The target is a putative nitrogen regulatory protein P-II from Thermotogae, possibly just one domain of it. The site is a mostly helical surface, with small alanines at its centre, basic side chains along one side and acidic ones along another. The binder is a nanobody, and numbering runs sequentially along each chain rather than by an antibody scheme. Nothing here is measured: both the structures and the effect of each change come from computation.

Target sequence: MSDVCAIIAIVERGRAEEIVKAARAAGARGATVSFGRGTSDNEIKKFLHINVESSKEIILILTKRSDLDGIFQAVVDSGKLEEEGKGIAFVLDVPKMVGRL

Starting nanobody: QVQLVESGGGLVQAGGSLRLSCAASGFTISSKAMYWYRQAPGKEREWVAAISKDGSRTEYADSVKGRFTISRDNAKNTVYLQMNSLKPEDTAVYYCYVYNGDSYWGQGTQVTVSA

A model of the two together, with the target as the first chain:
Amino acid sequence: MSDVCAIIAIVERGRAEEIVKAARAAGARGATVSFGRGTSDNEIKKFLHINVESSKEIILILTKRSDLDGIFQAVVDSGKLEEEGKGIAFVLDVPKMVGRL
Amino acid sequence: QVQLVESGGGLVQAGGSLRLSCAASGFTISSKAMYWYRQAPGKEREWVAAISKDGSRTEYADSVKGRFTISRDNAKNTVYLQMNSLKPEDTAVYYCYVYNGDSYWGQGTQVTVSA
């Protein structure tokens, strides 16, 4: 079994830098941040025949399982992700990988 | 039992300084990242500063960078927040935080900065 996990956080634009700083203090060696578009209001989309999109930032952090809980909690707390509308974070196992953390 | 106790808060005029302390008991901070958060009246709690377990990495929210300094003294099991050039918007309850198998928060110390 791989001892590596991936943390994915999807947050509002402008939030990723602060979250990554908190995660790095908890032991994250680095993070990849990309931009995405969220689509959430299907009823407005149907009514107006348009896409309603919002800018998101997607944070990817690879970490060893032994560091996972501390780093994940740093992401959750700094991102206020337990609050409605602030974003979402989740963890994936990484059964195979090439490269070094 | 794990406990965090903040101290050093008080009333200070804008431009002044305060030093907060967070004394930890029930665990050794030397193996843990330590954090300061704050919550102003009517506002959401926000992250302020973090320090890695060996002190080699410190990180700050943009709103305090250059004015606040987090430090640790592992021998005293204590974390500090030096707050300089204080502004009224720094008025808040300041909390020390650690993850040690679970999340632990201190009771908080009030900082009030008058204009």

One stretch of the site runs from the target's E17 to A26, the other from D69 to S78 and on into a loop carrying K80, E82, E83 and K86. The starting nanobody covers it with both CDR and framework residues. Its Y35 and W47 lie against the first stretch, Y37, Y97 and Y99 against the second, and E44 and D62 form salt bridges at the edges. This design is the running best as the trials begin.

The first trial, S52R in CDR2, scores far below the running best. The serine only grazes the target's A25, and with arginine there is no reliable model of the complex. A long cation may be hard to fit so near the target's R24 and R29, though there are no trustworthy new contacts to confirm that.

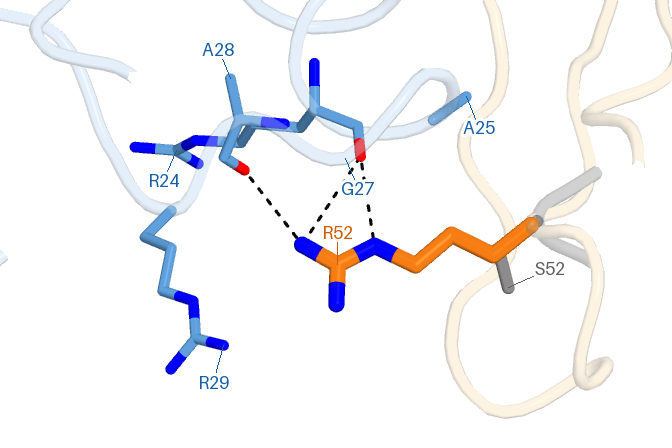
S52R beside the target's R24, A25 and R29, with the old side chain gray, the new one orange and target residues blue. In every panel, a dashed line is a polar contact in that particular model; the discussion ignores those that don't recur across predictions.

A50D, also in CDR2, falls far below the running best. The alanine makes only glancing contact with the target's A25, and the aspartate variant cannot be placed with confidence. The likely difficulty is a larger, charged group facing a methyl, where it would shed water and gain no partner.

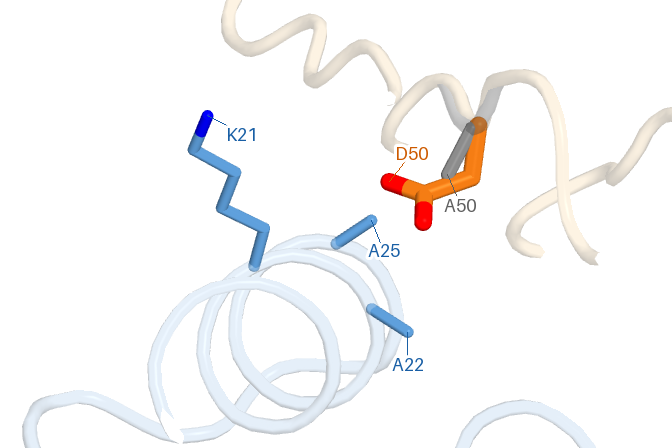
A50D laid onto the earlier design's pose, with the target's K21, A22 and A25.

In CDR3, Y97R scores far below the running best. The tyrosine both rests against the target's D77 and hydrogen-bonds to it. Arginine could in principle pair with that carboxylate, yet no dependable binding arrangement emerges, so complementary charge is apparently no substitute for what tyrosine supplies.

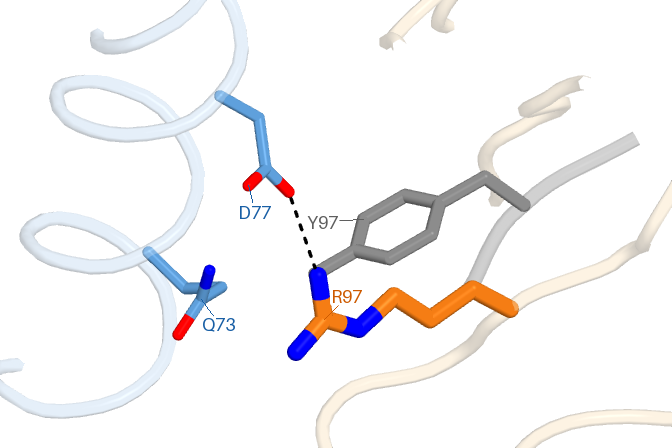
Y97R with the target's Q73 and D77.

With Y99L, two residues along, the design lands far below the running best. The tyrosine lies across the target's D69, G70 and Q73, while the leucine variant's position is uncertain. Glycine leaves a helix surface open to a flat ring, and a shorter, branched side chain probably covers it poorly.

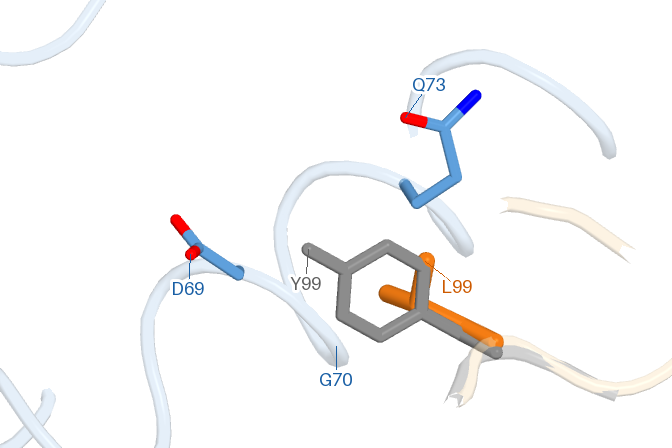
Y99L superimposed on the earlier design's pose, with the target's D69, G70 and Q73.

Y35W, in CDR1, comes in far below the running best. The tyrosine sits on the target's A22 and hydrogen-bonds to its backbone. Tryptophan keeps an aromatic face but is wider and lacks the hydroxyl, and either difference could be why the complex is no longer modelled convincingly.

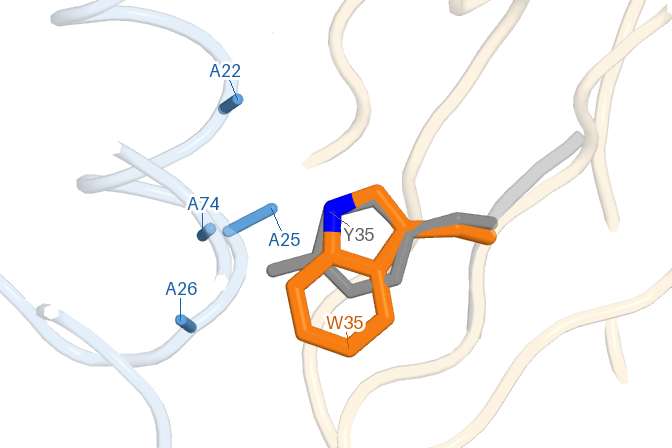
Y35W among the target's A22, A25, A26 and A74.

S103H, in CDR3, scores below the running best. Locally it looks like a gain, since serine hardly reaches the target's Q73 and histidine packs and hydrogen-bonds there. But the binder's Y37 loses its packing on the target's D77 and its hydrogen bond to the S78 backbone. The new contact seems to cost more elsewhere than it brings.

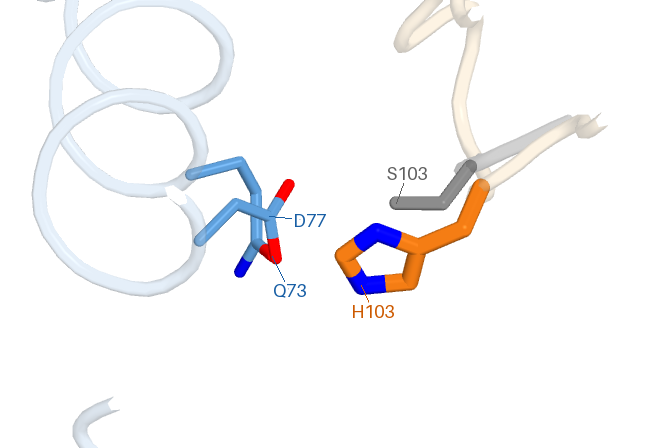
S103H with the target's Q73 and D77.

S103K scores above the running best. Where serine merely brushes the target's Q73, lysine lays its chain along that residue and forms salt bridges with the target's D77 and E82. Its length and flexibility plausibly let it use this acidic edge without displacing the binder's Y37. The change is carried forward in the new running best.

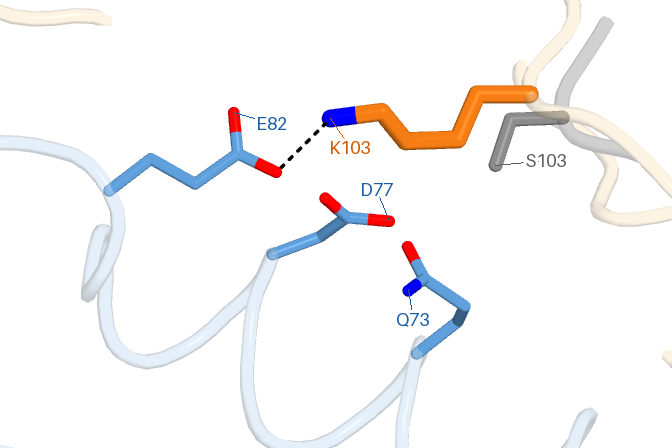
S103K with the target's Q73, D77 and E82.

Y35A drops the design far below the running best. Alanine can supply neither the tyrosine's ring against the target's A22 nor its hydrogen bond to that backbone, and the model finds no reliable placement. With both a larger and a smaller residue faring badly, the position appears to need tyrosine's particular size and hydroxyl.

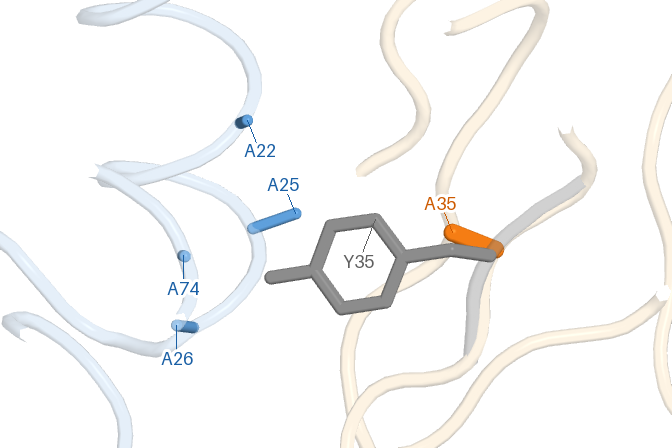
Y35A laid onto the earlier design's pose, with the target's A22, A25, A26 and A74.

The next trial, Y99T, ends far below the running best. Threonine still touches the target's Q73 but gives up the tyrosine's contacts with D69 and G70, and the binder's Y37 loses its bond to the target's S78 backbone. A short side chain seems to leave this patch uncovered and let the wider interface shift.

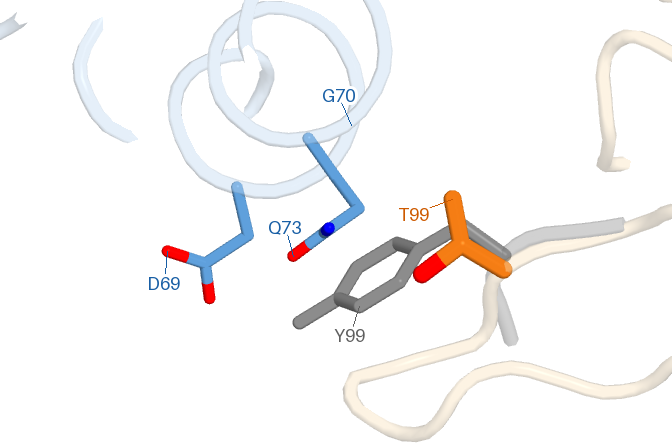
Y99T with the target's D69, G70 and Q73.

Y99Q also scores far below the running best. Glutamine is longer than threonine and can hydrogen-bond, but the complex becomes too uncertain to say what replaces the ring on the target's D69, G70 and Q73. Leucine, threonine and glutamine differ in polarity and all lack a broad aromatic face, which suggests that shape is what counts.

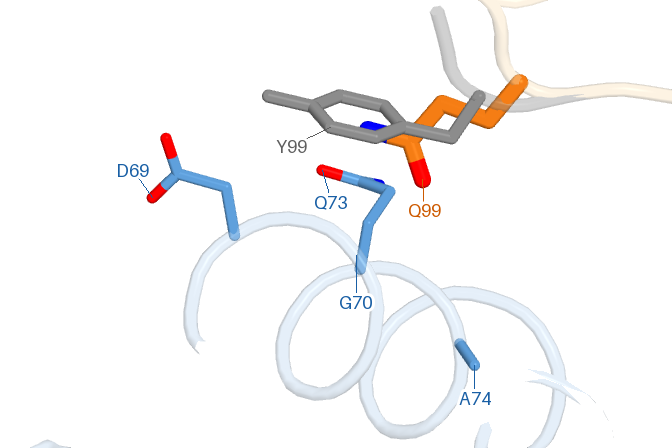
Y99Q with the target's D69, G70, Q73 and A74.

A33V, in CDR1, puts the design far below the running best. Valine turns the alanine's light touch on the target's A25 and A26 into real packing, and the binder's W47 gains contact with the target's A22. However, the binder's Y35 loses both its packing and its hydrogen bond at A22, and Y37 loses its bond to the target's S78. The extra bulk probably acts as a wedge, unseating tyrosines that matter more.

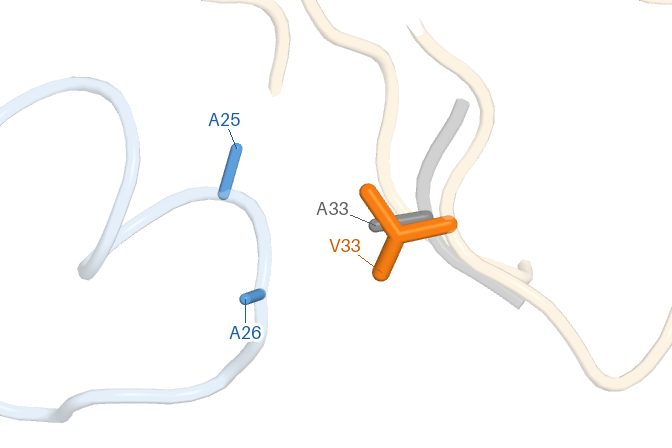
A33V with the target's A25 and A26.

E59I, in CDR2, scores far below the running best. The glutamate lies against the target's K21, and the isoleucine variant yields no credible arrangement. With the target's R24 also nearby, this basic patch presumably suits a long acidic side chain better than a branched hydrocarbon.

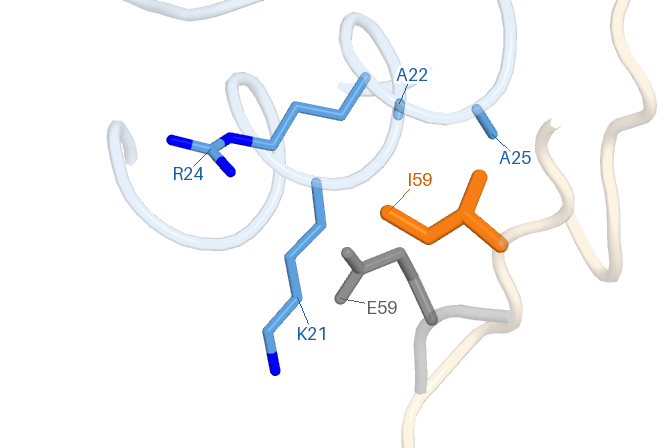
E59I with the target's K21, A22, R24 and A25.

For R57W, in the same loop, the result is far below the running best. The arginine packs on the target's R24 despite their like charges. Tryptophan removes that repulsion and contacts both R24 and A25, but the binder's Y37 loses its hydrogen bond to the target's S78. The local contacts do not explain the drop; that distant loss hints that the ring alters how the whole nanobody sits.

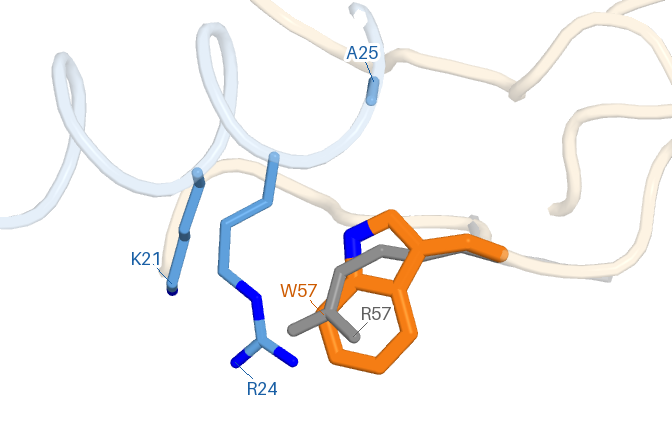
R57W with the target's K21, R24 and A25.

Y97F scores far below the running best. Only the hydroxyl is removed, the group that hydrogen-bonds to the target's D77, and yet the complex is no longer confidently predicted. Taken with Y97R, this suggests that neither a ring nor a hydrogen-bond donor is enough alone, and that the position needs them together.

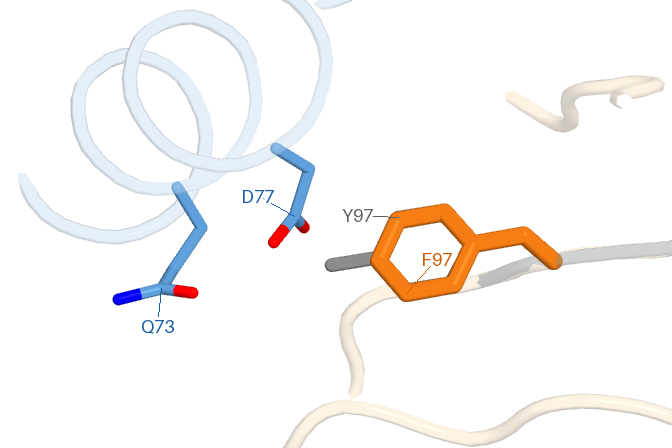
Y97F superimposed on the earlier design's pose, with the target's Q73 and D77.

A50G comes out above the running best. Glycine, like alanine, scarcely meets the target's A25, and the differences appear in its neighbours. The binder's Y35 adds packing on A25 and a hydrogen bond to the target's A26 backbone, while W47 now reaches the target's A22. Removing a methyl seems to let the helix settle closer to these rings, which also fits the poor result with the larger aspartate. The running best now carries A50G along with S103K.

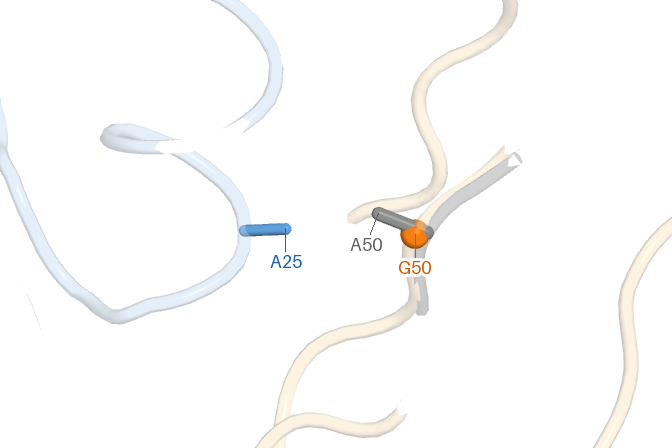
A50G with the target's A25.

E59D scores below the running best. In the current design the glutamate packs on the target's K21 and also forms a salt bridge with R24. Aspartate keeps the charge and the K21 contact but loses the bridge, most likely because it is a methylene too short. Reach appears to matter here as well as charge.

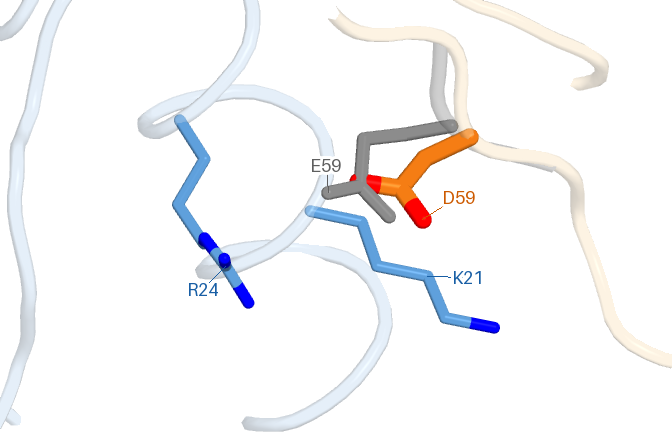
E59D with the target's K21 and R24.

K103I scores about level with the running best. The lysine's salt bridges to the target's D77 and E82 disappear, and isoleucine packs on Q73 instead. So the positive charge is not indispensable, and nonpolar contact can apparently make up for it. Lysine stays in the running best.

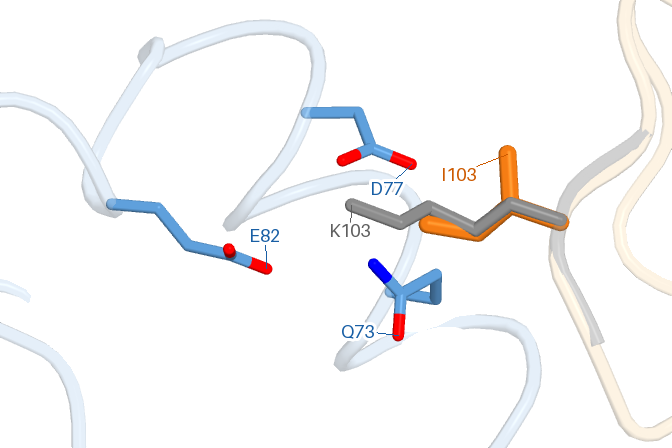
K103I with the target's Q73, D77 and E82.

K103N falls far below the running best. Asparagine trades the same salt bridges for a hydrogen bond to the target's Q73, without the packing that isoleucine offers. Histidine also bonded to Q73 and fared poorly, so that bond seems worth little. The residues that do well here share a substantial aliphatic portion, though the contacts only partly account for so large a drop.

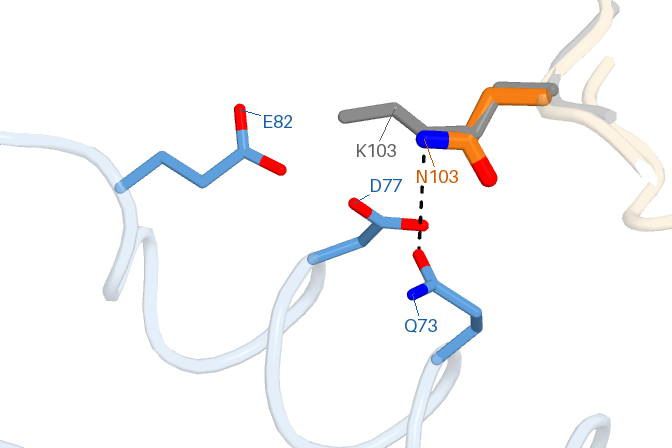
K103N with the target's Q73, D77 and E82.

The best design overall carries S103K and A50G. It scores far above the starting nanobody, and its interface is predicted with confidence.

Final nanobody: QVQLVESGGGLVQAGGSLRLSCAASGFTISSKAMYWYRQAPGKEREWVAGISKDGSRTEYADSVKGRFTISRDNAKNTVYLQMNSLKPEDTAVYYCYVYNGDKYWGQGTQVTVSA

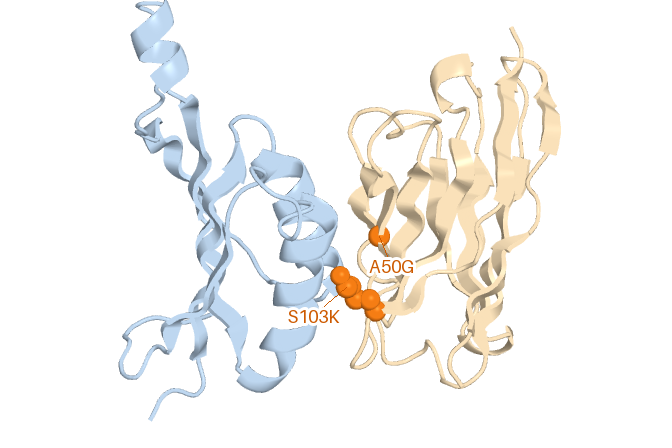
The whole final complex, with the target pale blue, the binder pale orange and the positions changed from the start as orange spheres.

What the predictions favor against this target is a set of tyrosines seated closely on its helices. The binder's Y35 packs on the target's A22 and A25 and bonds to the A22 and A26 backbone, Y97 brings both ring and hydroxyl to D77, and Y99 spreads over D69 and Q73. The framework contributes Y37 at the target's D77 and S78, W47 across E18, K21, A22 and S78, and salt bridges from E44 to K80 and K86 and from D62 to K21, although none of these positions is varied in the trials.

Around the tyrosines, the models prefer small binder residues facing the target's A25 and A26: glycine at 50, alanine at 33 and serine at 52. They favor a full-length glutamate at 59 for the target's K21 and R24, and arginine over tryptophan at 57. At 103 they favor lysine reaching the target's D77 and E82, or about equally isoleucine against Q73. The things to avoid are replacing the tyrosines, adding bulk or charge opposite the target's alanines, and accepting a new local contact that pulls the binder's Y35 or Y37 away from the target's backbone.